Designing a minibinder for a Burkholderia methyltransferase

The starting design was a 72-residue minibinder that laid its second and third helices against a class I SAM-dependent methyltransferase from the Burkholderia cepacia complex. All structures and outcomes here are computed predictions, not laboratory measurements.

Target: KLEPPAVLDSRERRAVEQANRQISRGFENSLFWNLRYSLFPERGSGVGSRGENLLYKRKLLMEQGVEESASVLDVGCGDLEVVKPLKLRNYLGLDTSHLAIEAARGVRPDWTFAHLDHCRRDALPFRREMVLCFEVLIHQRSEADYRELVRFLADCTDRTLIVSGYASDYEGRAENSMVYFYEPLDESLRKTGKFESIRRIGSHTDVAVFRCDV

Starting design: GLTLSEALAKILDKYLPLIKKASPEERIRLMREMYGQIYATVQRFRAEGVPEDELETTFDANNSKFFRELDQ

Co-folded model of the target and the binder:
């Protein structure tokens, strides 16, 4: 169960290496996020990763015991502003932006990263005790992509998923931003059938944060 | 002259029909061309003193409209 930090089993290593070698087929999303990072580097992954939101997320993760988990998967890891000071074990960070991944590798060269778009096809090599996913589901441009990502998160989760997205109290003023709402996140998580417990543990900006336990 | 929003819309509107009809390989090339022009345009308006919040908000709004139209 407990593994040394840089060591992956052979199947996991092959999947990570394959994902990192391939040019993303979801190129529109990857190109957009790369452009955004290049134009607005001080703003990182958006308002949700700055100032009070950054501190809130970091405190929340520590309160939920992420540093005590044997392994962590961080879906939509960005440039690591939230998690970089934390002591996370057997960390794997996923992101669609290769610029974000390159920045993250510079910040935590002791951690492992892979390109998200390829990982979504097979969750098994990426399974972790603790899975994190903040404000990625709200950026899915189709309901099919949203549901595929929810399924991926569930399949990757061995014990606990901490995930943010829109709940039933979201009022839906998304016309001028790259956000999308298809259904309340807790309902989508429940439909996976994976989790015995789905609890709202907080909110920030206009998203709810759920803790889901297998 | 054009506002930032008008300048971005002009670029995006030029490329939208080309990208919608492109093969997978050509789509990548066209998106890179388009984004190069968007990058240069945002940087020009930044140099002219447009505040960072306005740059980011206008960039996001124009791109969200583009993707909604592309996804139709």
């Amino acid at each position: 169960k407990l593994e040394p930090p840089a060591v992956l089993d052979s199947r996991e290593r092959r999947a990570v290496e394959q994902a990192n070698r391939q040019i993303s087929r979801g190129f529109e999303n990857s190109l957009f996020w790369n452009l955004r990072y290049s134009l607005f580097p001080e703003r990182g992954s958006g308002v949700g990763s700055r100032g009070e939101n950054l501190l809130y997320k970091r405190k929340l993760l520590m309160e939920q015991g992420v540093e005590e988990s044997a392994s962590v998967l961080d879906v939509g890891c960005g440039d690591l502003e939230v998690v970089k000071p934390l002591k996370l074990r057997n960390y794997l960070g996923l992101d669609t932006s290769h610029l974000a991944i390159e920045a993250a590798r510079g910040v935590r060269p002791d951690w492992t990263f892979a390109h998200l778009d390829h990982c979504r096809r097979d969750a098994l090599p990426f399974r972790r005790e603790m899975v994190l996913c903040f404000e990625v589901l709200i950026h899915q441009r189709s309901e099919a992509d949203y549901r595929e990502l929810v399924r991926f998160l569930a399949d990757c989760t061995d014990r606990t998923l901490i995930v943010s997205g829109y709940a039933s109290d979201y009022e839906g003023r998304a016309e001028n931003s790259m956000v999308y709402f298809y259904e309340p996140l807790d309902e989508s998580l429940r439909k996976t059938g994976k989790f015995e417990s789905i609890r709202r543990i907080g909110s920030h900006t206009d998203v709810a944060v759920f803790r889901c336990d297998v | 002259g054009l506002t930032l929003s008008e300048a971005l819309a002009k670029i995006l509107d030029k490329y939208l029909p080309l990208i919608k009809k492109a093969s997978p390989e050509e789509r990548i090339r066209l998106m890179r061309e388009m984004y190069g022009q968007i990058y240069a345009t945002v940087q020009r308006f930044r140099a002219e003193g447009v505040p960072e919040d306005e740059l980011e908000t206008t960039f996001d709004a124009n791109n969200s409209k583009f993707f909604r139209e592309l996804d139709q």

The binder's Tyr35, Tyr39 and Phe59 covered a hydrophobic patch formed by target Leu31, Phe32, Leu35, Leu39 and Phe40. Acidic side chains on helix 3 paired with target arginines, while the binder's Arg68 hydrogen-bonded to the backbone of the target loop around Ser177.

Trial 1 made Val42Tyr and Glu56Trp. Val42, on helix 2, had touched target Leu39, and Glu56, on helix 3, had formed salt bridges with target Arg36, Arg43 and Arg50. The result was a large predicted loss. No reliable pose emerged, so lost charge pairing and added bulk are only plausible causes.

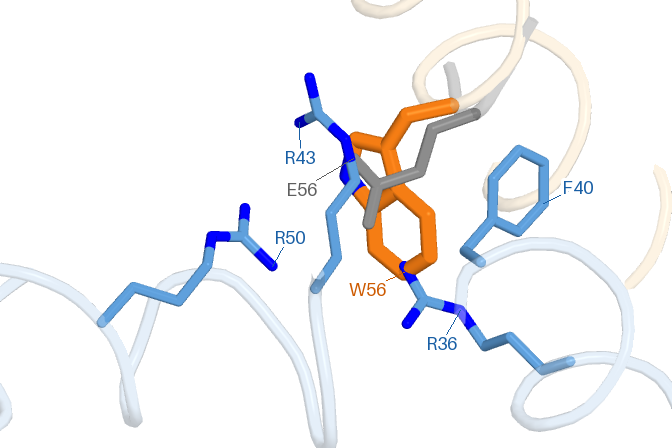
Glu56Trp overlaid on the earlier pose, with the old side chain gray, the new one orange, and target Arg36, Phe40, Arg43 and Arg50 blue. Throughout, dashed lines are the polar contacts of just the one model drawn; the discussion ignores those that don't recur across predictions.

Trial 2 combined Glu52Asp and Phe59Leu on helix 3. Glu52 had grazed target Phe40 and Arg43, while Phe59 had nestled among target Phe32, Leu35, Arg36, Leu39 and Phe40. Predicted binding was essentially unchanged. Asp52 met target Phe40, and Leu59 kept only Phe32, suggesting that a smaller hydrophobic residue could suffice.

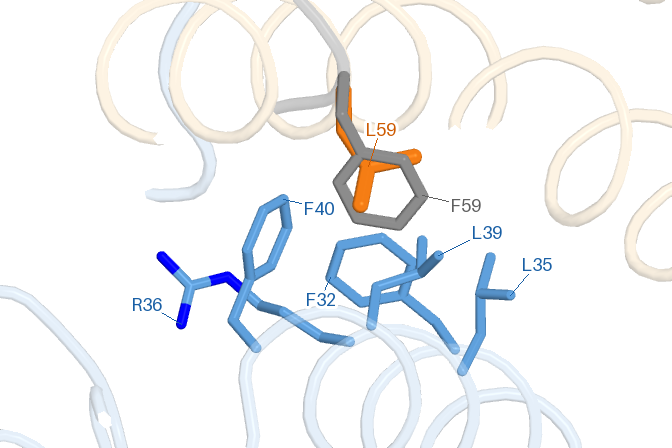
Phe59Leu beside target Phe32, Leu35, Arg36, Leu39 and Phe40.

Trial 3 paired Glu56His, at the target's arginine cluster, with Ser64Ile, where serine had rested against target Ser177 and Met178. The variant ranked far worse and could not be placed reliably. Histidine lacks the negative charge, and isoleucine may have crowded the loop.

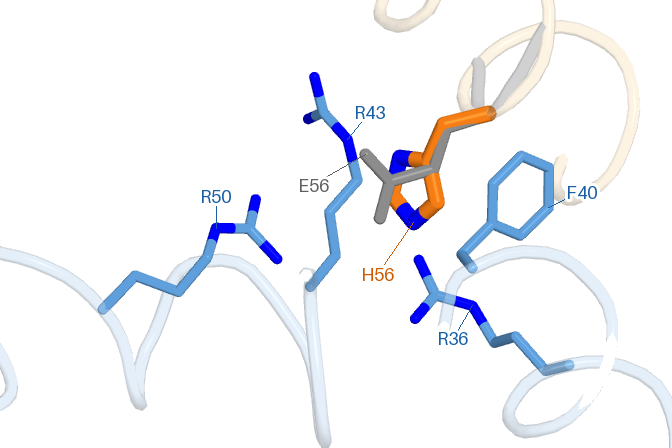
Glu56His overlaid on the earlier pose, near target Arg36, Arg43 and Arg50.

Trial 4 introduced Val42His and Gln43Val, replacing residues that both touched target Leu39. Predicted binding was reduced. His42 retained that contact but Val43 did not, so the cost may have come from shorter reach at 43 or a polar ring beside the leucine.

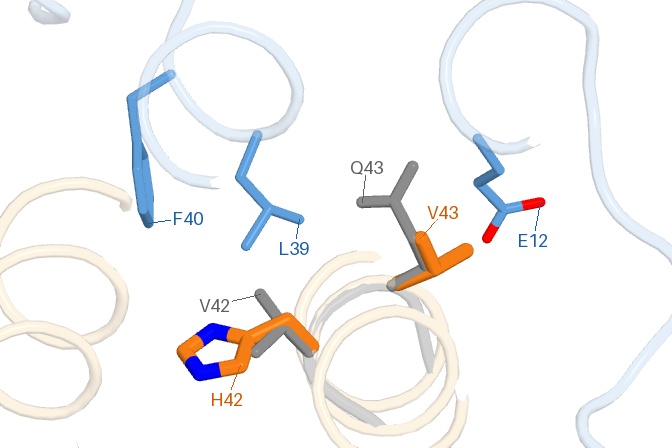
Val42His and Gln43Val near target Leu39 and Phe40, with the old binder overlaid on the new pose.

Trial 5 joined Met31Tyr, on helix 2 against target Glu28, with Glu56Trp at the arginine cluster. It came out behind in the prediction. Tyr31 still touched Glu28, and Trp56 lay against target Arg36, Phe40 and Arg43, but the salt bridges from binder positions 56 and 60 vanished, a likely cause. The milder loss than in trial 1 hinted that Val42Tyr had done harm there.

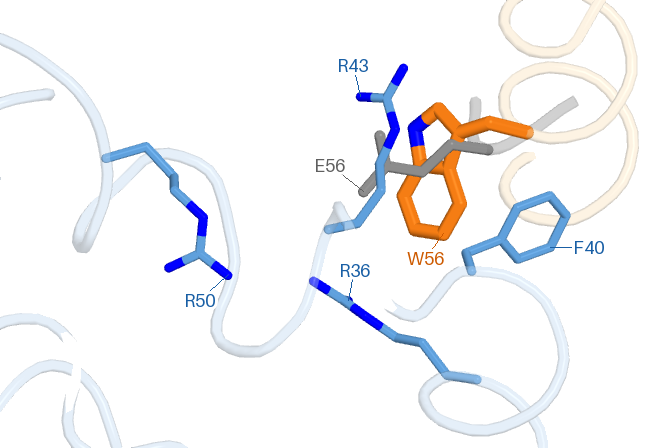
Glu56Trp among target Arg36, Phe40, Arg43 and Arg50.

Trial 6 made Phe59Gln, amid the hydrophobic patch, and Ser64Ala, beside target Ser177 and Met178. The variant was predicted to bind more weakly. Gln59 only skimmed target Leu35 and Leu39, and Ala64 kept just Ser177. Since leucine had been tolerated, position 59 probably needed hydrophobic character more than a ring.

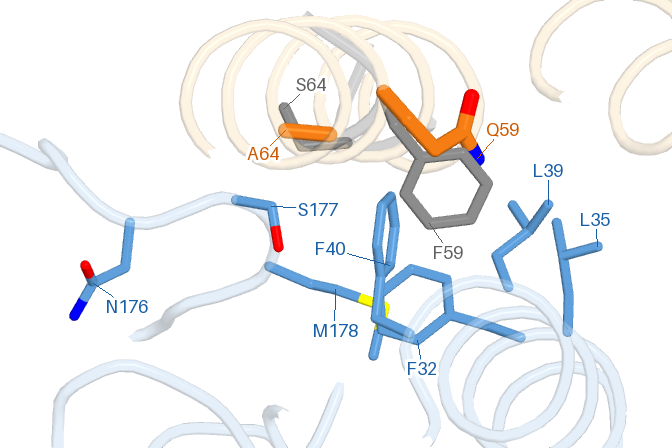
Phe59Gln and Ser64Ala with target Phe32, Leu35, Leu39, Ser177 and Met178.

Trial 7 brought Arg32Tyr and Val42Glu to helix 2, where the old residues had touched target Leu31 and Leu39, respectively. Predicted binding was sharply reduced, with no dependable pose. A carboxylate against leucine may have been costly, though the tyrosine could also be responsible.

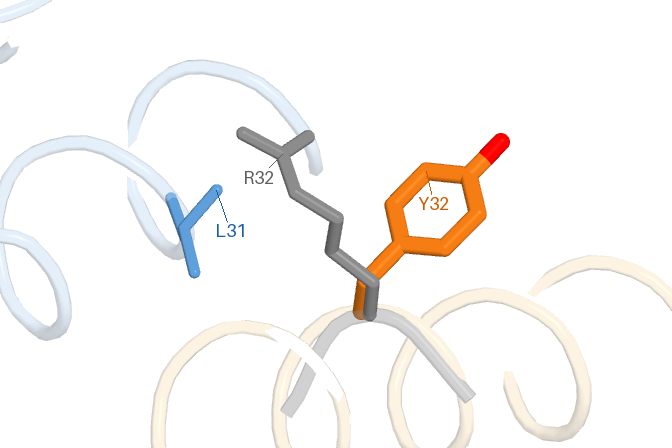
Arg32Tyr overlaid on the earlier pose, beside target Leu31.

Trial 8 combined Glu25Phe and Ser64Gly. Glu25, on helix 2, had lacked a stable partner, while Ser64 had leaned on target Ser177 and Met178. This was a predicted gain, and both edits were carried forward. Phe25 reached target Lys1 and Asn20, and Gly64 lightly brushed target Ser177, Met178 and Tyr180. Either the added contact or extra room for the loop could have helped.

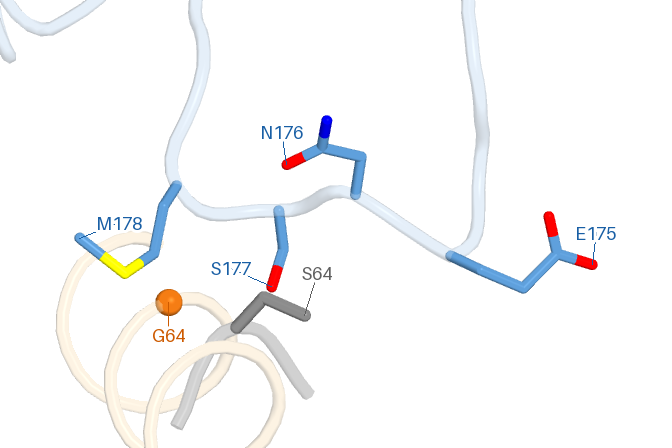
Ser64Gly beside target Glu175, Asn176, Ser177 and Met178.

Trial 9 applied Phe25Ile and Val42Thr to this new best design so far, at residues touching target Lys1 and Asn20, and Leu39, respectively. It ranked about the same. Thr42, similar in shape to valine, kept Leu39. Ile25 made no lasting contact, suggesting that the phenylalanine's contacts were dispensable.

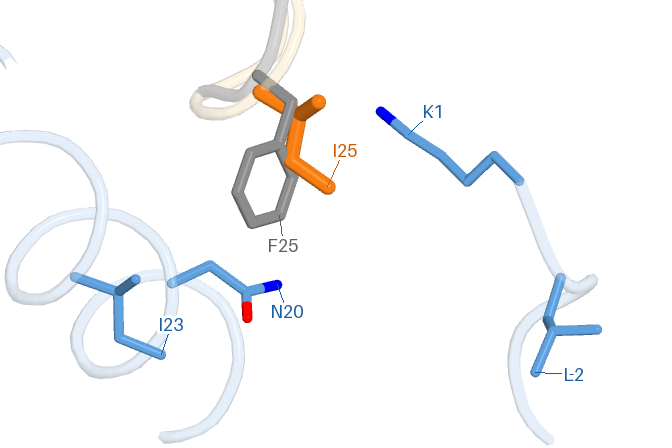
Phe25Ile near target Lys1, Leu2, Asn20 and Ile23.

Trial 10 made Phe25Asn, by target Lys1 and Asn20, and Arg27Tyr. Arg27 had formed a salt bridge with target Glu28 while lying near the like-charged target Arg141. A predicted loss followed. Asn25 scarcely reached Asn20, while Tyr27 touched target Phe27 and hydrogen-bonded to Glu28, perhaps a poor substitute for the charge pair.

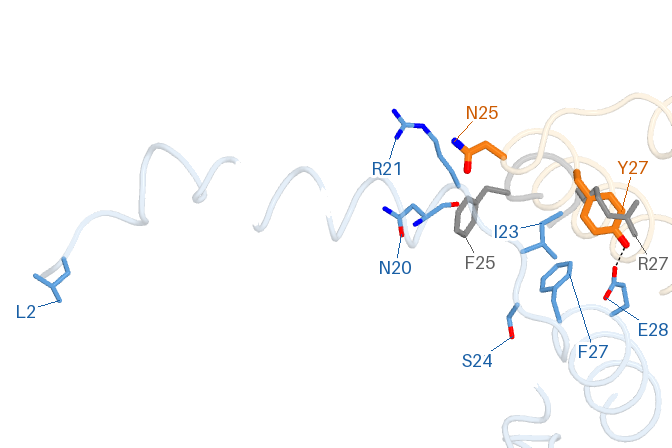
Arg27Tyr and Phe25Asn with target Asn20, Phe27 and Glu28.

Trial 11 introduced Lys65Ser and Asp71Glu on helix 3. Lys65 had no regular partner, and Asp71 had paired with target Arg141. The prediction stayed about level. Ser65 remained free, and Glu71 paired with target Arg25 instead, apparently an even trade.

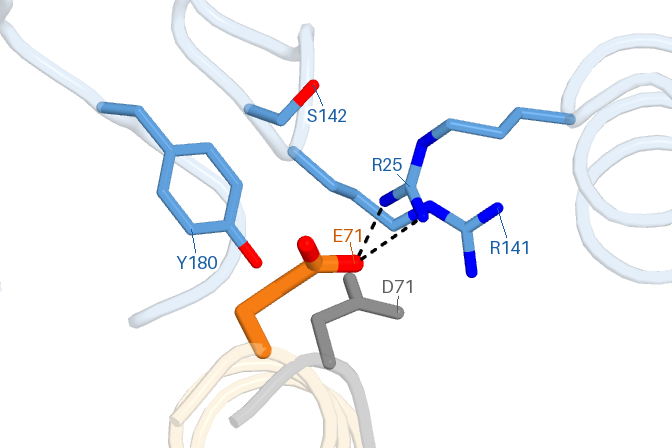
Asp71Glu near target Arg25 and Arg141.

Trial 12 combined Met31Asn and Arg46Ser. Met31 had lain against target Glu28, and Arg46 had hydrogen-bonded to the backbone of target Leu39. The variant came out far behind in the prediction. Asn31 shifted to target Leu31, Ser46 lost touch, and binder Ile28 and Arg32 both lost Leu31. Helix 2 may have been loosened toward both ends.

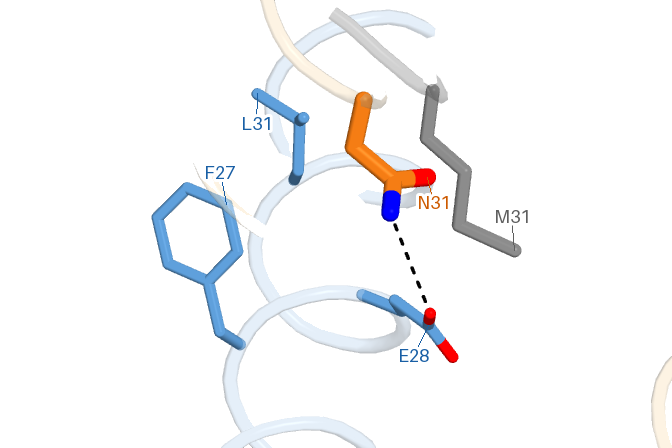
Met31Asn beside target Phe27, Glu28 and Leu31.

Trial 13 made Tyr35Phe and Ala61Ser. Tyr35 had covered target Leu31, Phe32 and Leu35, while Ala61 had grazed target Ser177. Predicted binding improved, and both edits joined the best design so far. Phe35 kept the same partners, Ser61 hydrogen-bonded to the backbone of target Asn176, and binder Arg68 gained backbone bonds to target Ala174 and Glu175. Removing a hydroxyl from greasy surroundings and adding one beside the loop could each have contributed.

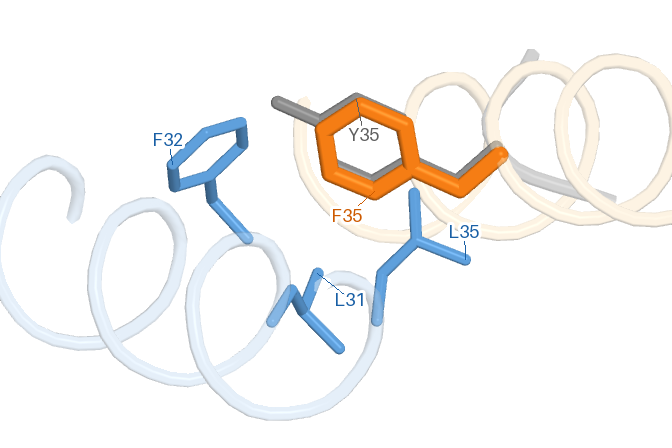
Tyr35Phe against target Leu31, Phe32 and Leu35.

Trial 14 introduced Gly36Ala and Glu48Gly at helix 2 positions without consistent target contact. Predicted binding hardly moved. Neither new residue engaged the target, which probably explains the indifference.

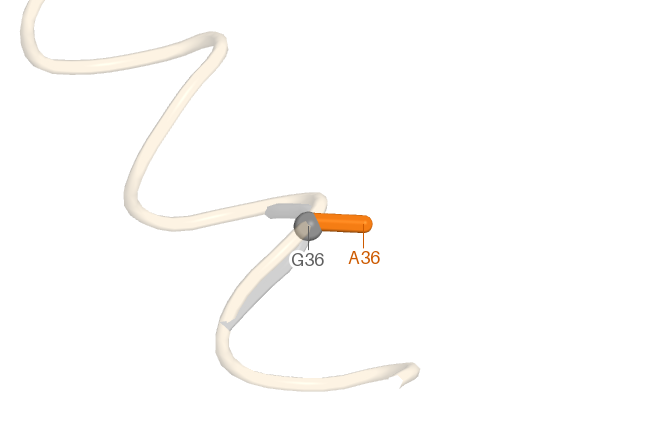
Gly36Ala, with no target residue close enough to draw.

Trial 15 paired Phe35Gly, over target Leu31, Phe32 and Leu35, with Glu52Asn, at the fringe of target Phe40 and Arg43. It ranked worse. Asn52 remained marginal, Gly35 only brushed Leu35, and binder Ile28 and Arg32 lost target Leu31. Uncovering the hydrophobic patch was the likelier cause, and glycine may also have weakened the helix.

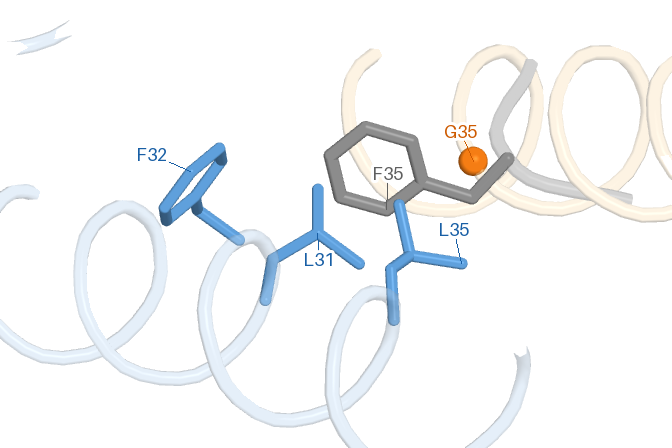
Phe35Gly beside target Leu31, Phe32 and Leu35.

Trial 16 made Asn63Met and Arg68Lys. Asn63 had touched target Phe32, and Arg68 had bonded to the backbone of target Ala174, Glu175, Ser177 and Val179. There was no clear predicted change. Met63 kept Phe32, and Lys68 kept the bonds to Ser177 and Val179. Those may have sufficed, or methionine may have offset the missing ones.

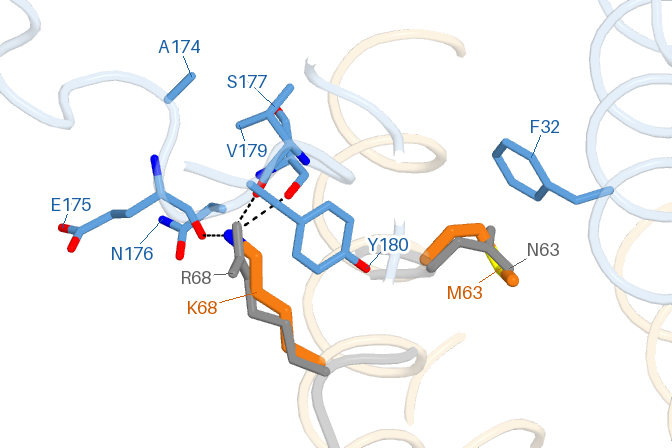
Arg68Lys and Asn63Met with target Phe32, Ala174, Glu175, Ser177 and Val179.

Trial 17 combined Pro24Trp and Ile28Met. Pro24 had skimmed target Ser24, and Ile28 had rested on target Phe27, Glu28 and Leu31. The variant roughly tied with the best design so far. Trp24 reached target Lys1 and Phe27, while Met28 kept only Phe27, so the changes may have cancelled.

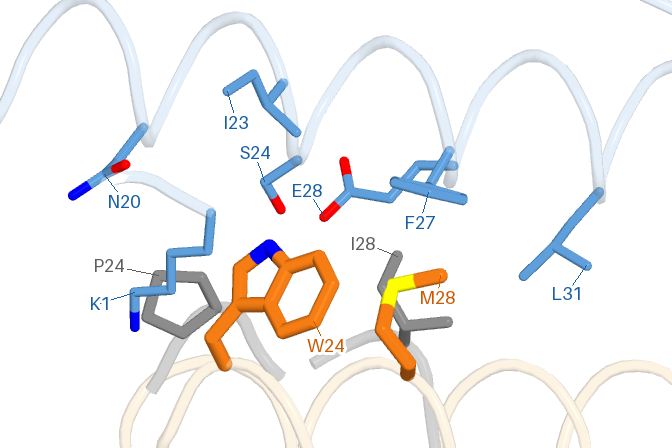
Ile28Met and Pro24Trp near target Lys1, Ser24, Phe27, Glu28 and Leu31.

The best design overall came from trial 13 and carried Glu25Phe, Tyr35Phe, Ala61Ser and Ser64Gly. It ranked far better than the start, with a confidently predicted interface.

Final design: GLTLSEALAKILDKYLPLIKKASPFERIRLMREMFGQIYATVQRFRAEGVPEDELETTFDSNNGKFFRELDQ

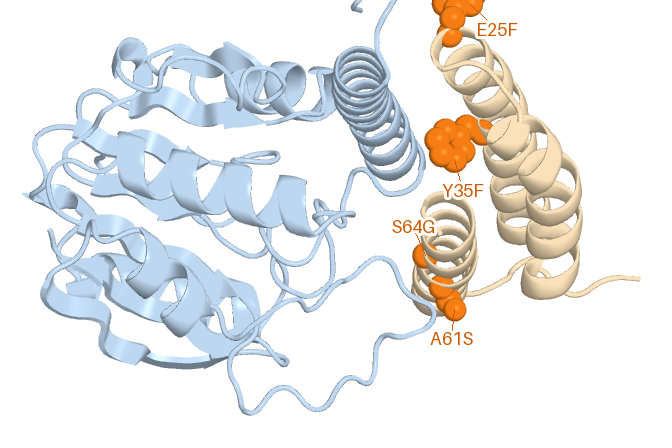
The final complex, with the target pale blue, the binder pale orange, and side chains that differ from the start as orange spheres.

Against this target, the predictions favored hydrophobic cover for the patch from Leu31 to Phe40: phenylalanine at binder position 35, phenylalanine or leucine at 59, and a compact valine or threonine at 42. Around it, they favored binder Glu56 facing the arginine cluster, Arg27 facing target Glu28, and keeping Met31 and Arg46. Along the target loop, they favored serine at 61, glycine at 64, and arginine or lysine at 68.

Because edits came in pairs, these preferences remain inferences. The predictions argued against removing the charge at 56 or 27, placing a polar residue at 59 or glycine at 35, putting bulk or charge at 42, and shortening 31 and 46 together.